Sequence variants of a minibinder against a DUF192 protein

Target, a DUF192 domain-containing protein from Rhodobacterales: MVPPFLLLLRSKKLAVFTAVVGTAILSSFNSIAGENCDWEELIIYNGITRQATFCVELATTYSERQQGLMFREDLEINEGMIFVYDQPKPVSFWMKNTSIPLDIIFADGSGTVTKIFKNAVPFSTVSIFGGEQVQYVLEINAGLSKSLGIKVGNILQHRLIGSRN

Starting minibinder, 64 residues: MLTEKEVEKIAEYLYKNGTKKEVMAFLQELGGQKNFEKLYKKNKKEIKKLLKKFGLSEDIFPHQ

Folding the sequences together gives this model.
């Protein structure tokens, strides 16, 4: 029969060790798995299903949106950029000075995906029209929309999306 | 493909006679020009008047 003191000691040691290891594991999983992001997390929903999760940089000012991902040499598979406009409006995008192949995802004021431009060609200056009522644009690595099953009608969720009363 | 003079004439015509759809199509084409920055700088007043009249912003020009 195991002494009560030995069981109590095991529980306390396990709880302390699990808490420390758990914290380190969560930090590692956030950077590798892409299911959790400890900075600007964006989730794509298909109904109640979490279809995908990204860590996003923000482009909220005109100058930030003009720059976008220009001159970036890489973009991690779980990373992207969210472009935020003050209201739904006609917007256009391009691949000027952009070496990373991208999928460009346009969403309306509710965060609903309305158009996906797949496999945008690096360095192209051809204008890509997003639609007349675009408030959010998500840029991710090319091919991820197909491989992750991201579709028109999916919902973008981020702390800056749907903040209107 | 567009010249500074063509932009001026088209912008003046569309300001007086254009529909929103025609203005948007023009501005999208203008924003995709290789020489866009020069065309815009030369015609800034006319383009901004067009944007304002039709409830558009510079976000109609391509972003990255």
């Amino acid at each position: 029969m195991v002494p009560p003191f030995l069981l109590l000691l095991r529980s306390k040691k396990l709880a302390v060790f699990t808490a420390v290891v758990g914290t380190a594991i969560l930090s590692s999983f956030n950077s590798i798995a892409g299911e959790n992001c400890d900075w600007e997390e964006l989730i794509i929903y298909n109904g109640i299903t979490r279809q995908a999760t990204f860590c996003v940089e923000l482009a909220t000012t005109y100058s930030e949106r003009q720059q976008g991902l220009m001159f970036r040499e890489d973009l991690e598979i779980n990373e992207g950029m969210i472009f935020v406009y003050d209201q739904p409006k006609p917007v256009s995008f391009w691949m000027k000075n952009t070496s990373i192949p991208l999928d460009i995802i346009f969403a309306d004021g509710s965060g609903t995906v309305t158009k996906i431009f797949k496999n945008a060609v690096p360095f192209s200056t051809v204008s890509i029209f997003g639609g007349e009522q675009v408030q959010y644009v998500l840029e991710i690595n090319a091919g991820l929309s197909k491989s992750l099953g991201i579709k028109v009608g999916n919902i973008l969720q981020h702390r800056l999306i749907g903040s209107r009363n | 493909m567009l010249t500074e003079k063509e932009v001026e004439k088209i912008a003046e015509y569309l300001y007086k006679n254009g529909t929103k759809k025609e203005v948007m199509a023009f501005l999208q084409e203008l924003g995709g020009q290789k020489n866009f920055e020069k065309l815009y700088k030369k015609n800034k007043k006319e383009i901004k008047k067009l944007l304002k009249k039709f409830g558009l912003s510079e976000d109609i020009f391509p972003h990255q």

The binder's C-terminal loop runs along target residues Lys89 to Trp94, making backbone hydrogen bonds with Ser92 and Trp94, and reaches the target helix bearing Tyr62 and Arg65. The binder's second helix rests against target Pro90 and Phe129, and its third meets target Lys96. All structures here are computed models, and the binding outcomes are predictions drawn from them, not measurements. Each candidate is compared with the parent sequence, the best design so far.

Q: Could G32S/S57D weaken the interaction with the target?

A: Unlikely; it is predicted to strengthen it, and both substitutions carry forward. Binder Ser57, in the loop, only grazes target Lys89, whereas Asp57 packs against it and forms a salt bridge. Binder position 32, in the second helix, makes little contact either way, and binder Met24 and Ile60 lose contact with target Phe129. The new charge pair is a plausible cause, though neither substitution is tested alone.

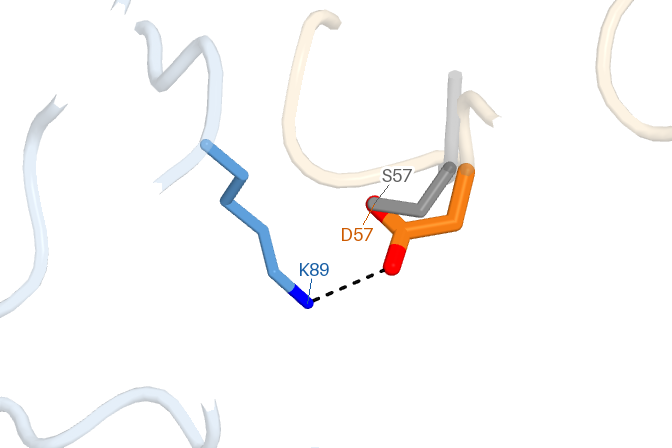
S57D beside target Lys89, with the old side chain gray, the new one orange and target residues blue. Only one of the repeated predictions is pictured each time, with dashes for its possible hydrogen bonds; the text follows the consensus of the predictions, so the two can differ.

Q: What's the likely effect of L56I/D59R?

A: A large predicted loss in binding, with no reliable placement on the target. In the parent's loop, Leu56 rests on target Pro90, and Asp59 forms salt bridges with target Arg65 and Lys89. Arginine would probably be repelled between those positive charges, although the branching of isoleucine may also matter.

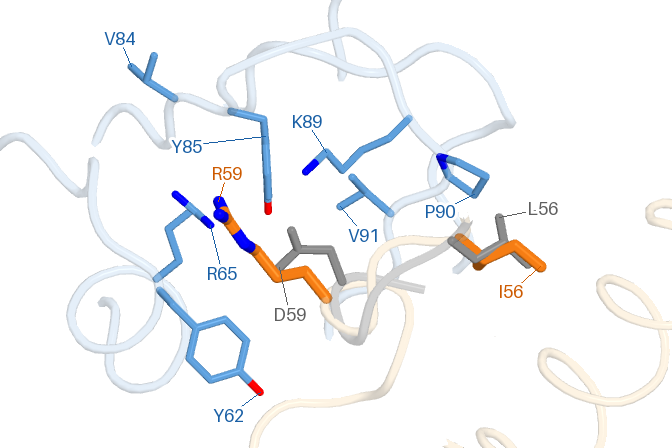
L56I/D59R overlaid on the parent's pose, near target Arg65, Lys89 and Pro90.

Q: Is E37Y/Q64F predicted to improve on the parent sequence?

A: No, it is a large step backward, and the modelled binding position is uncertain. Binder Glu37, in the third helix, pairs with target Lys96, while the binder's terminal Gln64 hydrogen-bonds to target Thr98, Glu139 and the Leu69 backbone. Tyrosine lacks the charge and phenylalanine the amide, so both sites probably suffer.

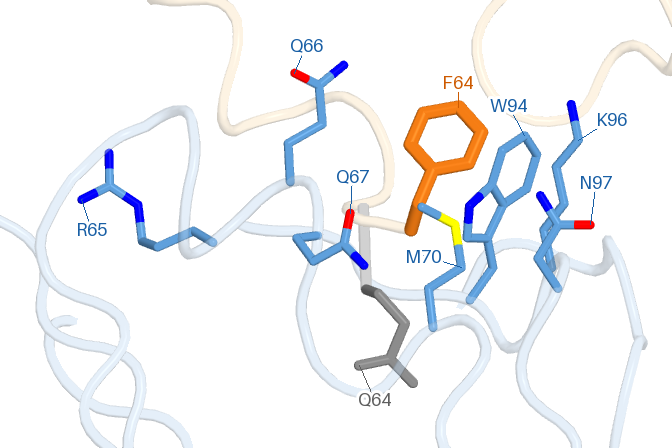
Q64F among target Arg65, Gln66, Met70 and Trp94.

Q: How is the thermodynamic favourability of binding affected by H63F/Q64P?

A: It is predicted to fall sharply, and no dependable complex emerges. Binder His63 sits against target Arg65, Gln66, Tyr85 and Phe93, hydrogen-bonding to Tyr85 and the Ser92 backbone. A phenylalanine ring cannot make those bonds. Proline removes the amide of binder Gln64 and restricts the backbone, which may compound the damage.

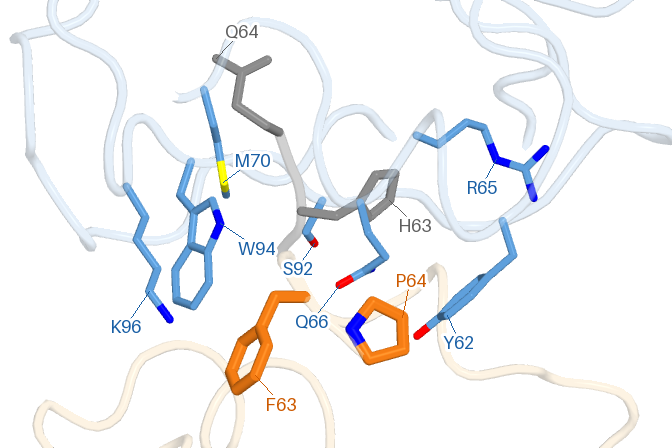
H63F/Q64P overlaid on the parent's pose, near target Arg65, Gln66, Ser92 and Trp94.

Q: Could H63M/Q64P weaken the interaction?

A: Yes, it is expected to weaken it greatly, again without a settled binding position. Methionine is more flexible than phenylalanine but also lacks histidine's hydrogen-bonding ring nitrogens. Because this candidate and the previous one share binder Pro64, the proline alone could account for both results.

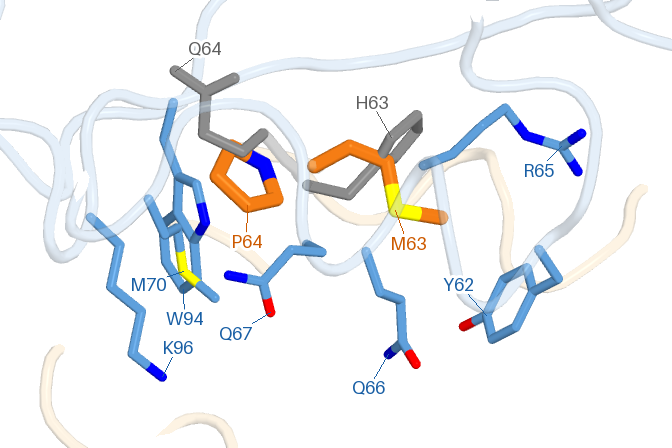
H63M/Q64P near target Arg65, Gln66, Met70 and Trp94.

Q: What's the likely effect of E37R/E58A?

A: Binding is predicted to drop steeply, and the binder cannot be placed with confidence. Binder Arg37 would put a positive charge where glutamate pairs with target Lys96. In the binder's loop, Ala58 cannot reproduce the hydrogen bond from Glu58 to target Tyr62. Either change could be responsible.

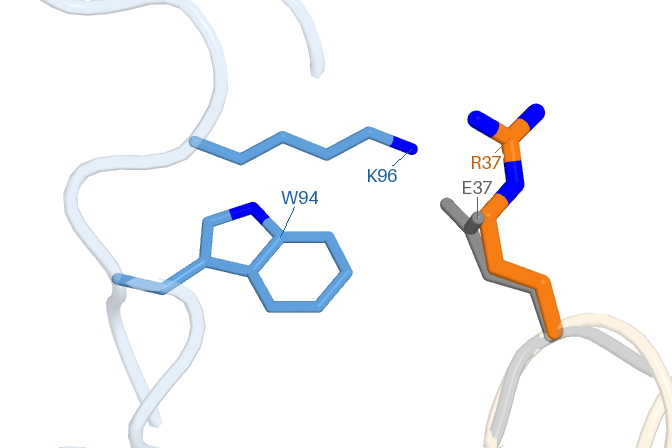
E37R overlaid on the parent's pose, beside target Trp94 and Lys96.

Q: Is the Q28F/H63F candidate predicted to be an improvement?

A: No, a step backward. Binder position 28, in the second helix, contacts target Phe129 as either residue. Binder Phe63 touches target Gln66 and Trp94 but loses histidine's hydrogen bonds and its packing with target Arg65, Tyr85 and Phe93. Neighbouring binder Gln64 also rearranges its contacts. This points to the altered tail as the likelier cause, without isolating it.

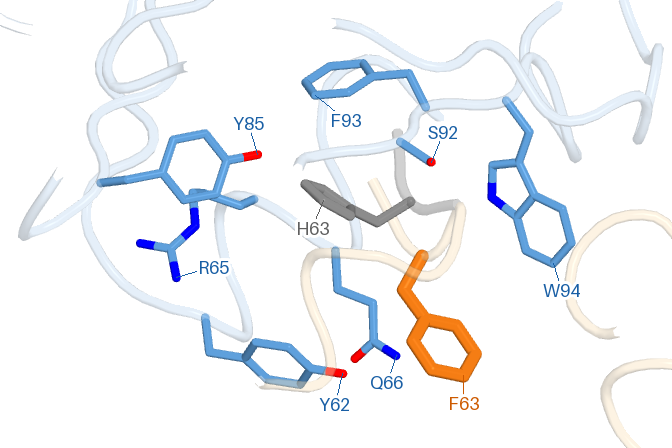
H63F among target Gln66, Tyr85, Ser92, Phe93 and Trp94.

Q: How does Q28L/I60L affect the favourability of binding?

A: It goes up in the prediction, and this candidate becomes the parent sequence. Binder Leu28 lies on target Phe129 as glutamine does, and binder Leu60 keeps isoleucine's packing with target Pro90 and its backbone hydrogen bond to target Ser92. Binder Gln64 loses its bond to target Glu139. The contacts do not explain the gain, though leucine may suit the aromatic surface better than polar glutamine.

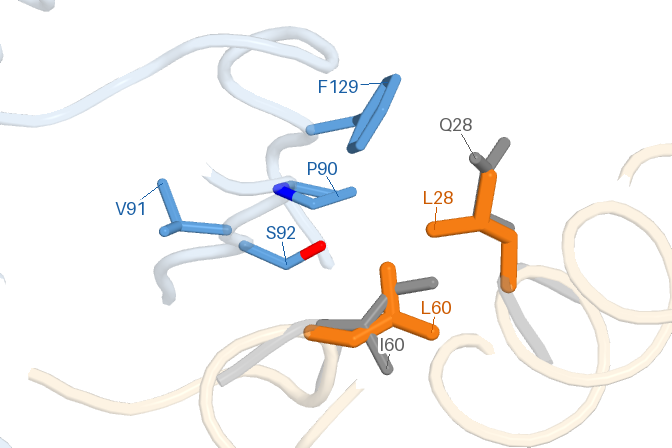
Q28L/I60L beside target Pro90, Val91, Ser92 and Phe129.

Q: Could F36M/F61L weaken the interaction with the target?

A: Yes, the predicted weakening is large. Binder Met36, in the third helix, still meets target Trp94, and binder Leu61, like the phenylalanine it replaces, only brushes target Ser92. Binder Leu60 and Gln64 even gain contacts, so the interface offers no clear explanation. One or both aromatic rings may help hold the binder in shape.

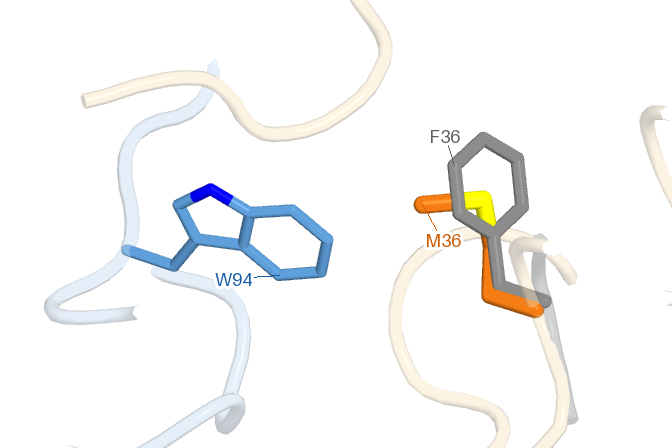
F36M beside target Trp94.

Q: What's the likely effect of M24D/P62I?

A: A large computed loss in binding, with no trustworthy arrangement of the complex. In this parent's model, binder Met24 reaches from the second helix to target Pro90, Phe129 and Glu132, a partly nonpolar, partly acidic patch that probably disfavours aspartate. Binder Pro62 nestles against target Ser92, Phe93, Trp94 and Ser127, where isoleucine may fit poorly and leave the loop less rigid.

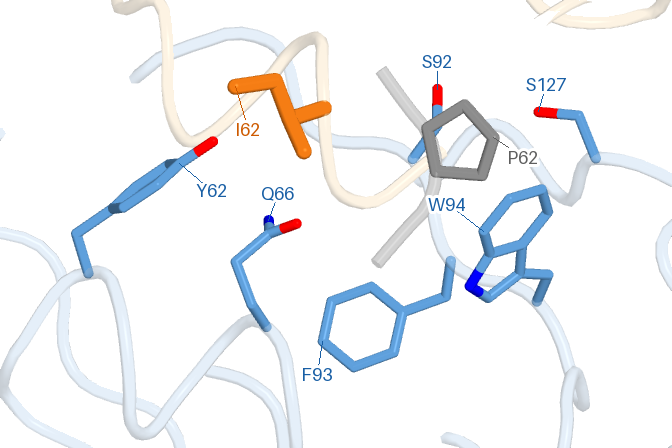
P62I overlaid on the parent's pose, near target Ser92, Phe93, Trp94 and Ser127.

Q: Is E58N/F61Y predicted to improve on the parent sequence?

A: No, it is far worse, and its position on the target is unresolved. Binder Glu58 packs and hydrogen-bonds with target Tyr62, and asparagine is shorter and uncharged. Binder Phe61 hardly meets the target, so any cost of the added hydroxyl may arise within the binder. The two effects cannot be separated.

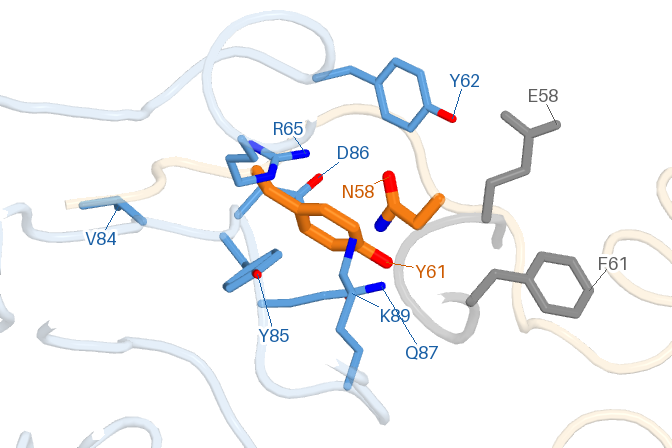
E58N/F61Y overlaid on the parent's pose, near target Tyr62, Arg65, Tyr85 and Lys89.

Q: How is the favourability of binding affected by E37M/P62Y?

A: It is expected to go down greatly, and the model finds no convincing fit. Methionine cannot keep the salt bridge between binder Glu37 and target Lys96. Tyrosine is probably too bulky for the place that binder Pro62 occupies against target Phe93 and Trp94.

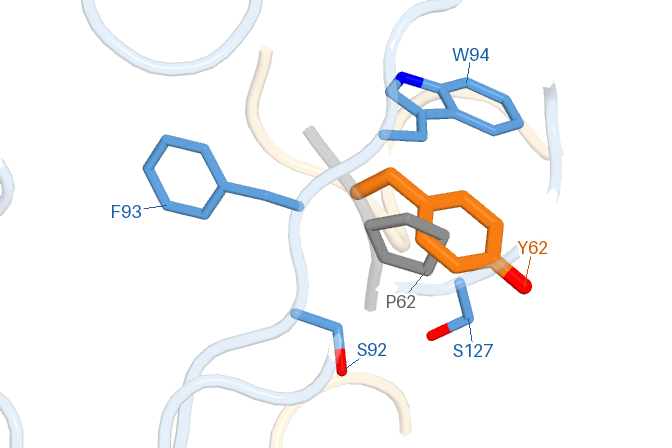
P62Y beside target Ser92, Phe93, Trp94 and Ser127.

Q: Could A11L/L60S weaken the interaction?

A: Yes, it is predicted to weaken it severely. Binder Ser60 only skims target Pro90 and Ser92, losing leucine's packing and backbone hydrogen bond. Binder Met24, Leu28 and Phe36 also lose contact with target Pro90, Phe129 and Trp94, respectively, although binder Lys20 gains a salt bridge to target Glu132. A small polar residue may loosen this nonpolar cluster. Binder position 11, in the first helix, has no consistent target contact, but a larger residue there could disturb the fold.

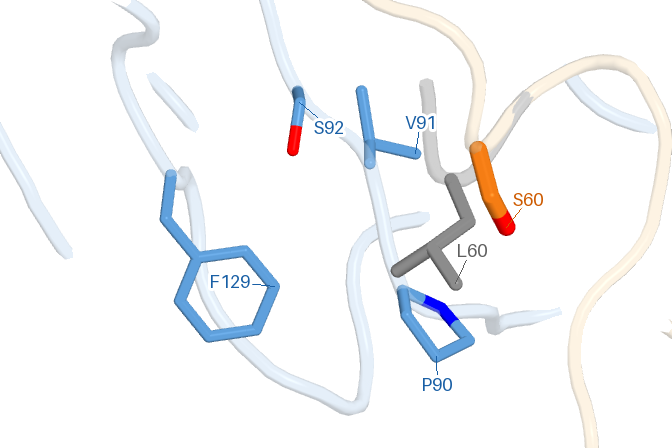
L60S beside target Pro90, Val91, Ser92 and Phe129.

Q: What's the likely effect of L28S/F36H?

A: A large predicted loss in binding, leaving the placement in doubt. Binder Leu28 and Phe36 cover target Phe129 and Trp94, respectively. Both replacements are smaller and more polar, and probably shield those aromatic surfaces from water less well.

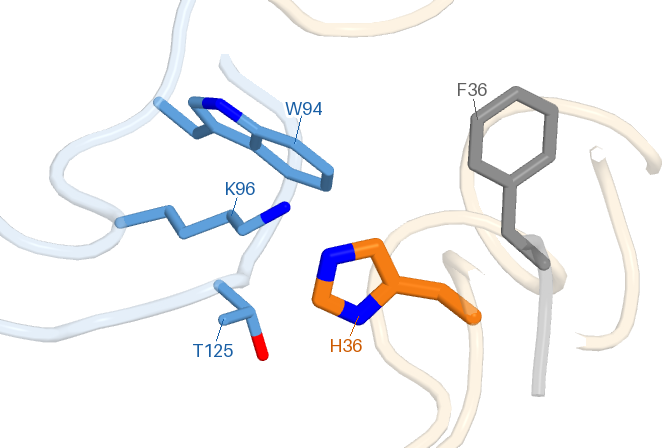
F36H near target Trp94, Lys96 and Thr125.

Q: Is the E58D/D59T candidate predicted to be an improvement?

A: Yes, and both substitutions join the parent sequence. Binder Asp58 keeps the hydrogen bond and packing with target Tyr62. Binder Thr59 gives up the salt bridges to target Arg65 and Lys89, retains packing with target Tyr85 and Lys89, and adds a hydrogen bond to the target's Pro90 backbone. Binder Leu60 gains a backbone bond to that proline too, while binder Leu56 loses contact with it. Threonine favours extended backbones, so better pairing along the target strand may outweigh the lost charge, though Asp58 may share the credit.

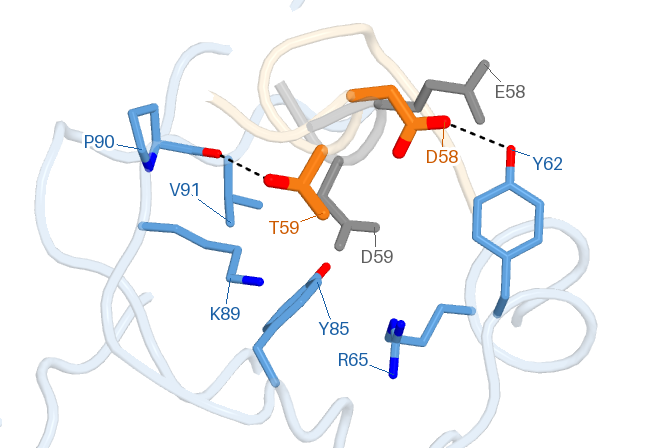
E58D/D59T among target Tyr62, Arg65, Tyr85, Lys89 and Pro90.

Q: How does D58E/H63F affect the thermodynamic favourability of binding?

A: It is predicted to fall a long way, with no well-defined complex. Glutamate at binder position 58 contacts target Tyr62 in earlier parents, so suspicion falls mainly on losing the bonds from binder His63 to target Tyr85 and Ser92. The longer acid may still contribute, since it is not otherwise tested beside binder Thr59.

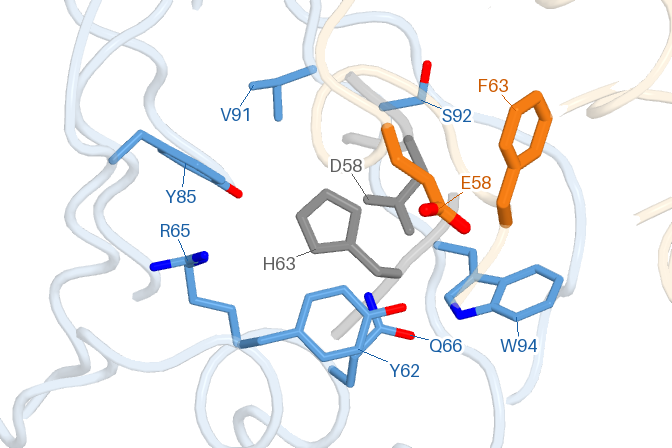
D58E/H63F overlaid on the parent's pose, near target Tyr62, Tyr85, Ser92 and Trp94.

The best design carries Q28L/G32S/S57D/E58D/D59T/I60L. It is predicted to bind far better than the start, with a confidently modelled interface.

Final sequence: MLTEKEVEKIAEYLYKNGTKKEVMAFLLELGSQKNFEKLYKKNKKEIKKLLKKFGLDDTLFPHQ

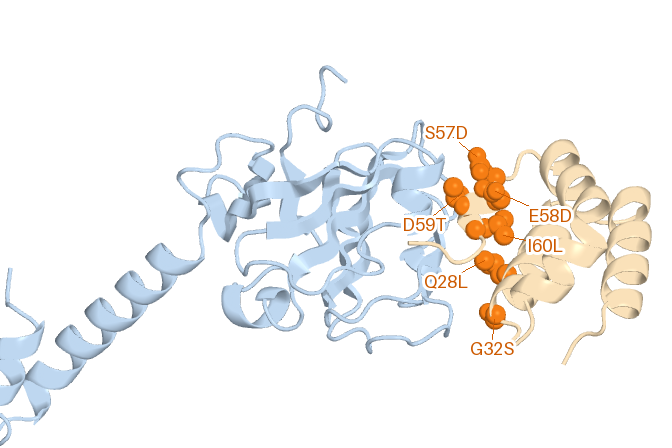
The whole final complex, with the target pale blue, the binder pale orange and side chains that differ from the start shown as orange spheres.

Against this target, the predictions favour a binder whose C-terminal loop pairs its backbone with target Pro90, Ser92 and Trp94. In that loop they favour Asp57 facing target Lys89, an acid at 58 facing target Tyr62, threonine at 59, and a nonpolar residue such as leucine at 60. The binder's tail does best with compact Pro62 followed by the hydrogen-bonding side chains of His63 and Gln64. On the binder's helices, nonpolar Met24, Leu28 and Phe36 cover target Pro90, Phe129 and Trp94, while binder Glu37 complements target Lys96.

The predictions disfavour positive charge at binder positions 37 and 59, small polar residues at the nonpolar contacts, bulk at 62, and nonpolar replacements at 63 and 64. Binder Phe61 also appears worth keeping despite its marginal contact. Because every candidate changes two residues, each of these single-position preferences remains an inference.